# Interface mutations in a minibinder against a Chloroflexota DUF5615 domain-containing protein

Target sequence: MPTSISFLVDENLPLDVAVALRDAGHDVLYVREGEYRGASDEVLWDLAAIQRRILITRDLDFPLRRSPAPAGVILLRVPDTYRRSQIGEVVRNLLAAHDLDQMLGAVTVVRPGYTPRARPIKG

Starting binder sequence: GRIRLIRRKGGNNTFYFIEVEDPDTFSSLALAFFYLIAFAPDEELDEVEERIQEIIKAYNEAMEAQ

Backbone model:
């Protein structure tokens, strides 16, 4: 079953993200590499929508209510202390953990591992 | 449309997928859930997710009645 999907990788993400996606066989527009470098969030949103790409970003300022929307959105909510290779590994783990069809038509949030609750639950 | 929240683990990270039926725009409710999950403190994330799932169930039931 083909799992190739088109992605748009925001310029604030390291090349390692684009490489991870390309290694998995996906078409990737990495904003930092080409003519869309420095484009506004609105331009990138519209580009991802027109080209039916999943937008991957660390930026919460994208116009999420704007229509038409990209094929999906992935927000990498990871600490600033992550190095480039760690961010690439996050993307590789995302691709391994889930069917890509579930990212189409979805807004996806990636968080670090959580600390278990230590307090009693009320009631 | 209908909304789903799916959680998966991979490596040292947790992935939250908020799926919507209307691909041309994201509903205000789906975006609210997106922000809640994005900003929840680590120690509250399980409870936030549980509450969102309760709201989604009620919302989806209301949408089916239309």
């Amino acid at each position: 079953m083909p799992t190739s999907i088109s992605f748009l990788v925001d310029e604030n993400l390291p090349l390692d993200v684009a490489v991870a996606l390309r290694d998995a066989g996906h078409d990737v527009l990495y904003v930092r590499e080409g003519e869309y470098r420095g484009a506004s969030d609105e331009v990138l949103w519209d580009l991802a929508a027109i080209q039916r790409r999943i937008l991957i970003t660390r930026d919460l300022d994208f116009p999420l209510r704007r229509s038409p929307a990209p094929a999906g959105v992935i927000l990498l909510r990871v600490p600033d202390t992550y190095r480039r290779s760690q961010i690439g590994e996050v993307v590789r783990n995302l691709l391994a953990a889930h069917d890509l069809d579930q990212m189409l038509g979805a807004v996806t949030v990636v968080r670090p591992g959580y600390t278990p609750r230590a307090r009693p639950i009320k009631g | 449309g209908r909304i789903r929240l799916i959680r998966r683990k991979g490596g040292n990270n947790t992935f939250y997928f908020i799926e919507v039926e209307d691909p041309d725009t994201f509903s205000s409710l789906a975006l609210a859930f997106f922000y809640l999950i994005a900003f929840a403190p680590d120690e509250e994330l399980d409870e936030v997710e549980e509450r969102i799932q309760e709201i989604i169930k009620a919302y989806n039931e209301a949408m089916e009645a239309q």

Strand 2 of the 66-residue binder pairs with the target backbone from G105 to G113. Binder helix 1 covers a hydrophobic patch (target L60, L64, L75, V107 and V109) bordered by target R65, R77 and R111, while helix 2 lies near target R111 and Y114.

All structures and outcomes are computational predictions, untested by experiment. Each design is compared with the parent sequence, the best so far. Mutations are always in the binder, and target residues are identified as such.

## 1. V20→N + I37→E

This pair is expected to hurt binding severely and is discarded. In the parent, V20 forms a backbone hydrogen bond with target G105, and I37 rests against target V109. The mutant cannot be placed reliably, perhaps because E37 brings a charge onto a hydrophobic surface.

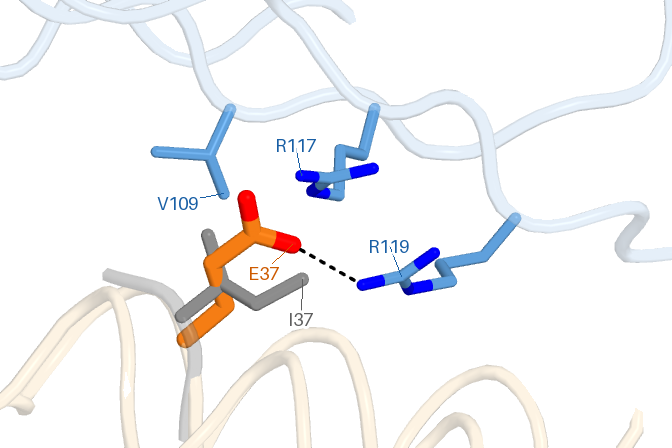
I37→E near target V109, R117 and R119, with the old side chain gray, the new one orange and target residues blue. These views use one predicted model apiece and draw its polar contacts as dashes; the text goes by what most predictions agree on, which may be fewer bonds.

## 2. N13→S + F34→V

These mutations are expected to help, and the design becomes the parent sequence. S13 gives up the asparagine's hydrogen bonds to target Y82 and R111. F34 spans the hydrophobic patch, whereas V34 reaches only target V107. New hydrogen bonds link D24 to target A69 and F26 to target R65, so smaller side chains may let the binder settle differently.

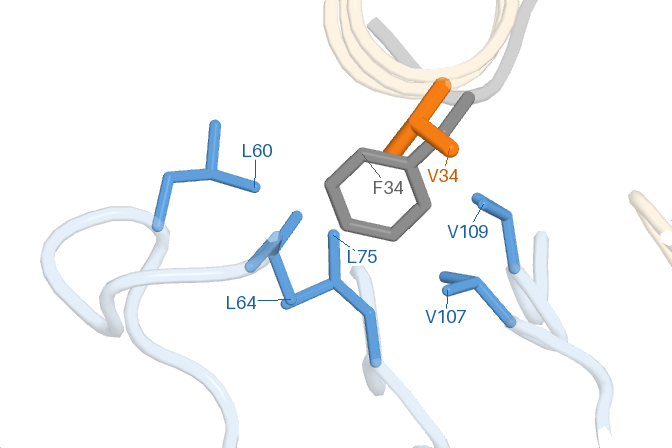
F34→V among target L60, L64, L75, V107 and V109.

## 3. R8→E + V34→M

Predicted binding suffers, and the parent stands. E8 meets target H98 where R8 grazed target Q102, and M34 extends beyond target V107 to L75 and V109. The newly gained D24 and F26 hydrogen bonds disappear, suggesting that bulk at position 34 unsettles that loop.

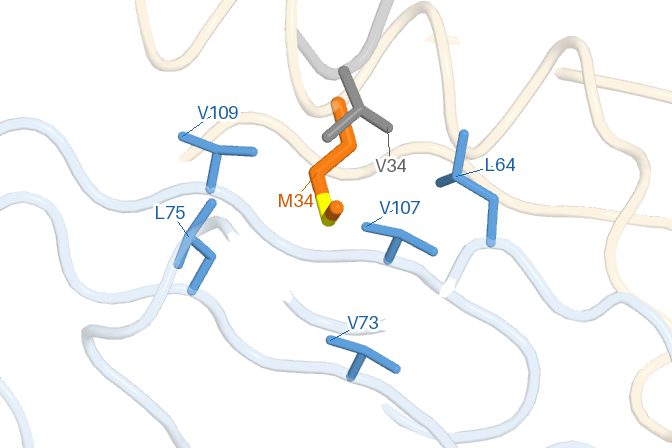
V34→M beside target L75, V107 and V109.

## 4. D42→E + E47→Q

Little change is expected, and neither mutation is kept. In helix 2, position 42 trades a salt bridge with target R111 for packing and a hydrogen bond at target Y114, apparently an even exchange. Position 47 has no lasting contact in either form.

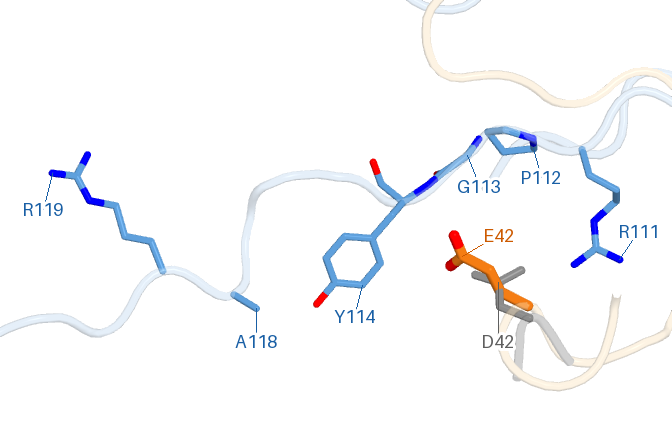
D42→E near target R111, G113 and Y114.

## 5. G11→P + S28→P

The prolines are expected to hurt and are dropped. P11 sits more firmly against target N93 than glycine does. P28 still touches target R65 but lacks the serine's hydrogen bond, and P23 and D24 lose contacts nearby. The missing hydroxyl or a stiffer backbone could be responsible.

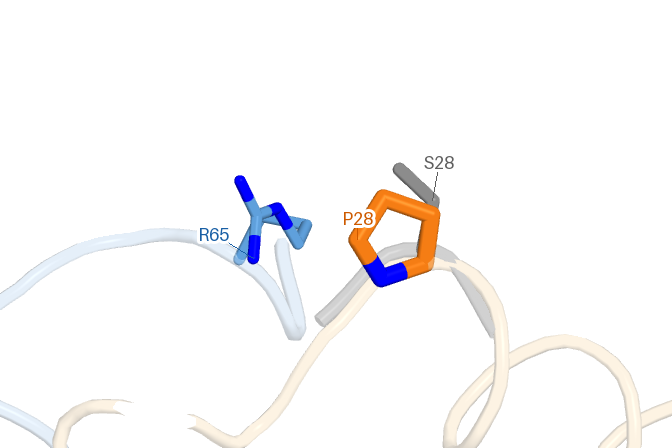
S28→P beside target R65.

## 6. I18→K + V34→E

A large loss of binding is predicted, so the parent remains. I18 normally pairs with the backbone of target V107, the residue that V34 also touches. No dependable complex emerges for the mutant, plausibly because burying charges there is costly.

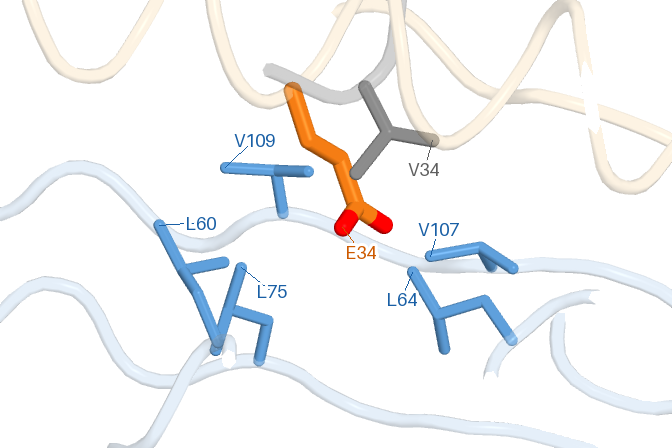
V34→E, overlaid on the parent's pose, near target L75, V107 and V109.

## 7. A38→K + D46→E

This combination is expected to hurt and is set aside. K38 keeps the alanine's contacts with target R77 and bonds to the backbone of target R58, but leaves target L60. E46 reaches target P116 and R117, where D46 only skimmed target R119. Lost contacts at P23, D24 and S28 may outweigh these additions.

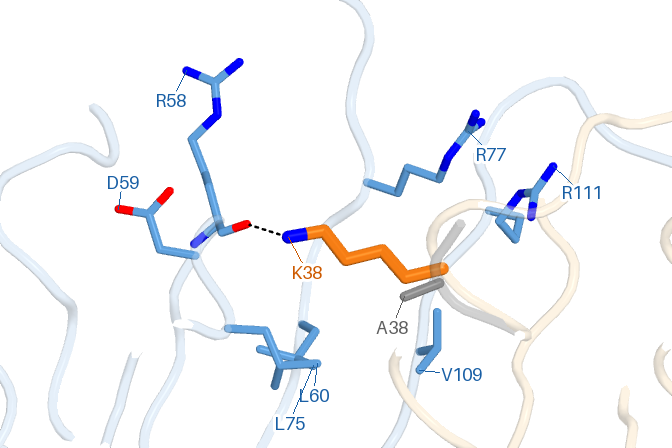
A38→K near target R58, L60 and R77.

## 8. G11→A + D46→W

The expected effect is neutral, leaving the parent unchanged. A11 loses the glycine's faint contact with target N93, and W46, much like aspartate, only brushes the target around R119. A large aromatic ring probably offers little unless it is buried.

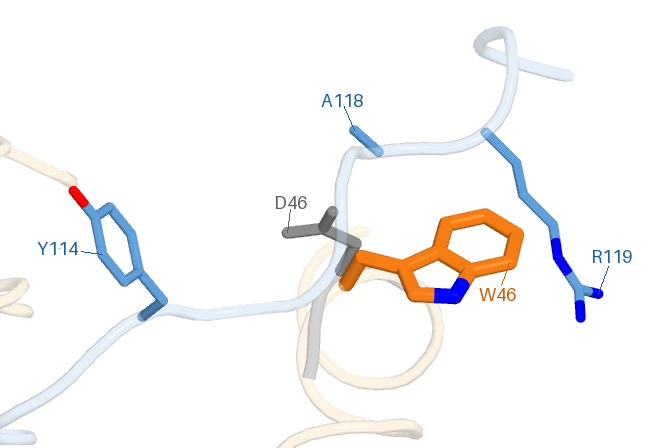
D46→W near target Y114, A118 and R119.

## 9. R7→N + S28→D

These changes should neither help nor hurt predicted binding and are not adopted. Position 7 makes no steady contact before or after. D28 turns a hydrogen bond with target R65 into a salt bridge, but the F26 backbone loses its bond to that arginine, possibly cancelling the gain.

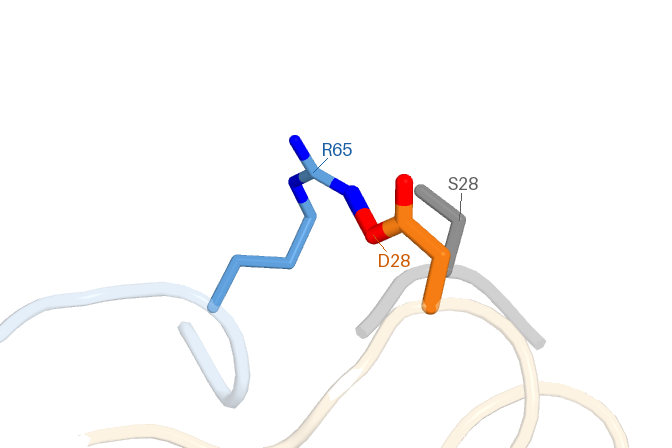
S28→D beside target R65.

## 10. T14→V + E19→K

Together these strand 2 mutations are expected to help, and both are carried forward. V14 preserves the backbone pairing with target R111 and adds nonpolar contact with target Y114. Whereas E19 hardly engages, K19 lies along target G105 and A106 and hydrogen-bonds to the backbone of target L104, a role suited to its long chain and terminal amine. Either mutation could supply the benefit.

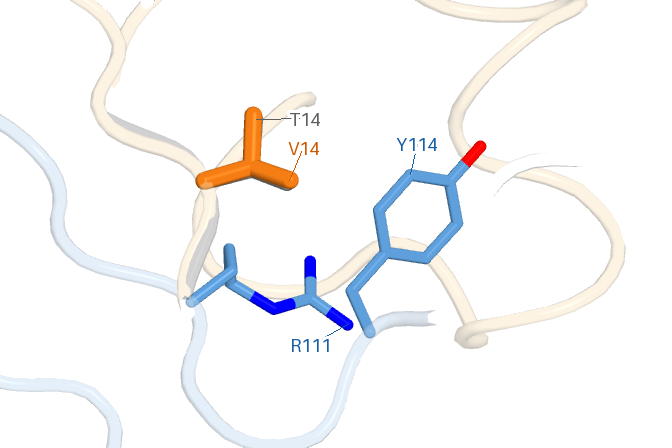
T14→V beside target R111 and Y114.

## 11. L31→F + A40→E

The design is expected to hurt binding greatly and is abandoned. In the parent, L31 nestles against target L64 and R65, and the A40 backbone bonds to target R111. The mutant has no reliable binding mode; either larger side chain might crowd a close fit.

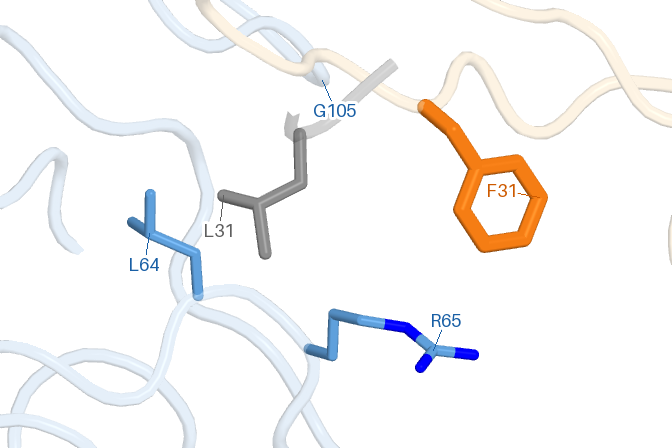
L31→F, overlaid on the parent's pose, near target L64, R65 and G105.

## 12. V34→M + F39→M

Introducing these methionines is expected to hurt, so the parent is retained. M34 again adds target L75 and V109 to its contacts, while M39 gives up the phenylalanine's hold on target L60 and scarcely reaches target R77. S28 also loses its bond to target R65. Wider coverage from position 34 seems not to offset such losses.

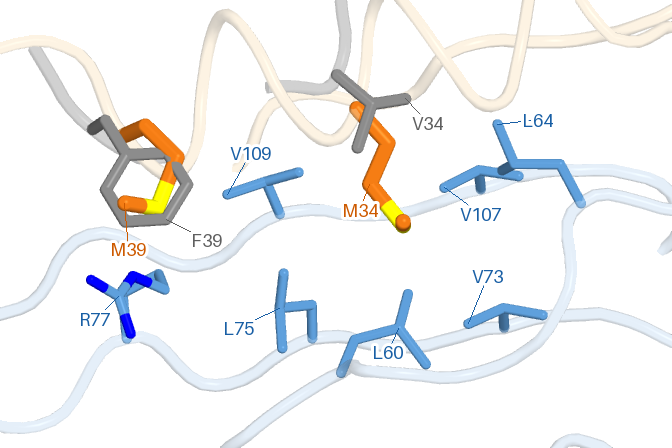
V34→M + F39→M near target L60, L75, R77, V107 and V109.

## 13. V14→Q + A40→K

Predicted binding falls sharply, and both mutations are rejected. V14 and A40 each bond to target R111 through their backbones, with V14 also touching target Y114; the mutant cannot be positioned with confidence. Both charges at position 40 now accompany large losses, hinting at limited room, though neither is tested alone.

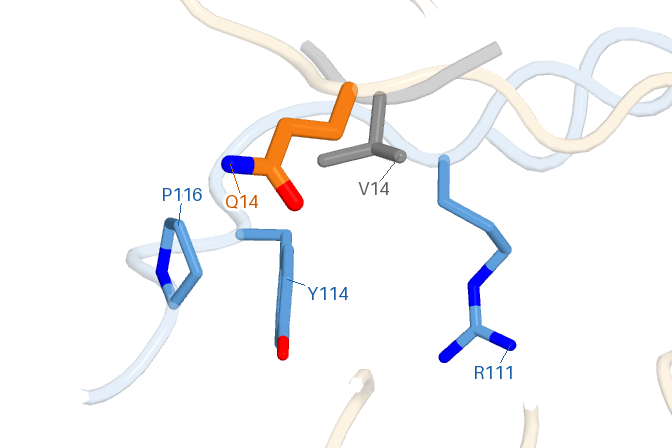
V14→Q, overlaid on the parent's pose, near target R111, Y114 and P116.

## 14. F17→H + D42→L

This pair is expected to help and enters the parent sequence. H17 retains the phenylalanine's packing against target Q102, M103 and T108, while its polar ring allows hydrogen bonds to target D99 and T108. L42 replaces a salt bridge to target R111 with packing against target R111 and G113, and R7 gains a bond to target Y114. The contributions cannot be separated.

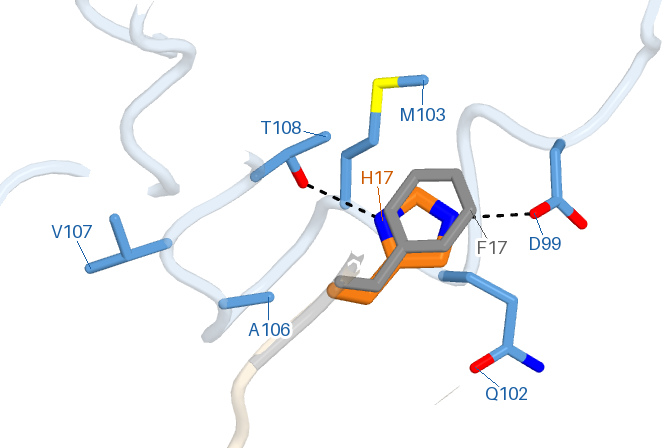
F17→H among target D99, Q102, M103 and T108.

## 15. Y16→F + D46→G

No appreciable difference is expected, and the parent stays. F16 maintains the backbone pairing with target V109, which needs no hydroxyl. G46 loses the aspartate's hydrogen bond and most of its contact with target Y114, but L42 now touches that ring and may compensate.

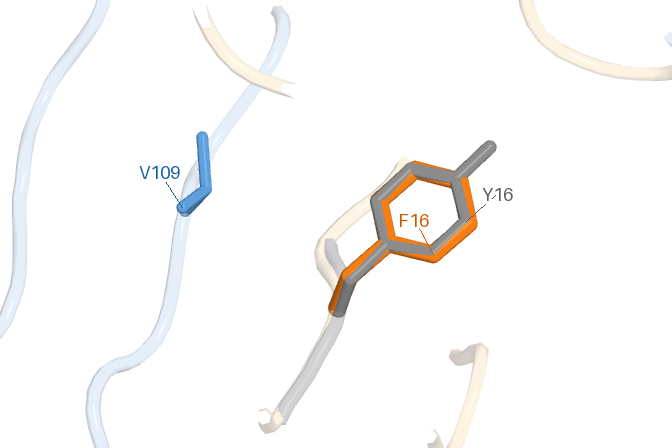
Y16→F beside target V109.

## 16. R4→L + A38→E

These mutations are expected to hurt badly and are not retained. R4 only grazes target Q102, whereas A38 sits against target R77 and bonds to it through the backbone. No trustworthy complex is available to explain the loss. Since the K38 design also fares poorly, long charged side chains may fit badly here.

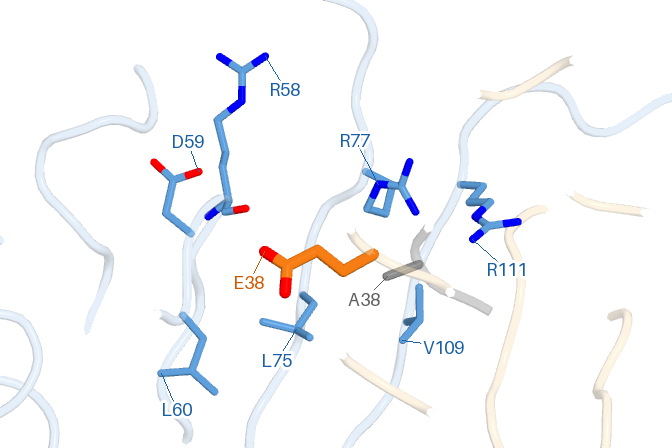
A38→E near target D59, L60, R77 and R111.

## 17. K9→F + G10→Y

Predicted binding is essentially unchanged, so the parent is kept. Both original residues make only glancing contact. F9 now leans on target Y114, and Y10 on target N93, A96 and A97. The contacts do not explain why this extra packing brings no gain.

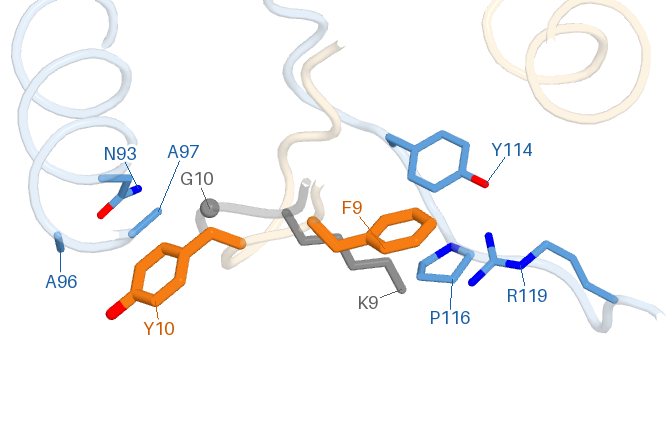
K9→F + G10→Y near target N93, A96, A97 and Y114.

## Final design and target preferences

The best sequence is that of design 14: GRIRLIRRKGGNSVFYHIKVEDPDTFSSLALAFVYLIAFAPLEELDEVEERIQEIIKAYNEAMEAQ

It carries N13→S + T14→V + F17→H + E19→K + F34→V + D42→L. Its interface is modelled with confidence, and it is predicted to bind far better than the starting binder.

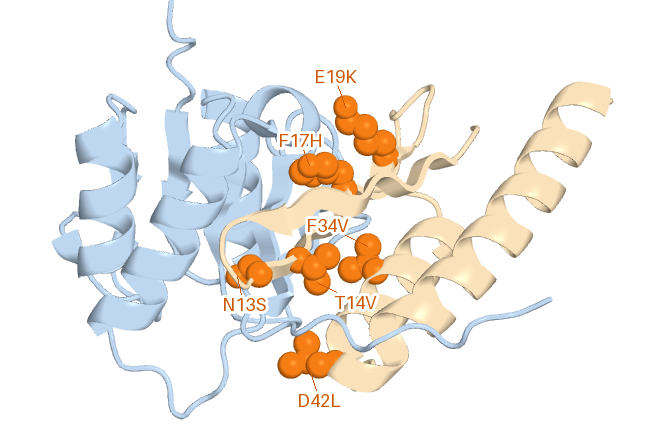
The final complex, with the target pale blue, the binder pale orange and side chains that differ from the start shown as orange spheres.

Because mutations come in pairs, preferences at single positions are inferences. The predictions favor a binder strand whose positions 14, 16 and 18 pair with the backbone of target R111, V109 and V107. Along it they favor nonpolar V14 and F15, a hydrogen-bonding ring at 17 and a long hydrogen-bond donor at 19.

Over the hydrophobic patch, the favored binder keeps F26, L31, I37 and F39, with compact valine at 34 and alanines at 38 and 40, whose backbones engage target R77 and R111. Leucine can replace the salt bridge at 42, and position 46 tolerates very different sizes. The predictions argue against proline at 28, extra bulk at 31 or 34, and charges at 18, 34, 37, 38 or 40, even where a neighboring target arginine seems to invite an acid.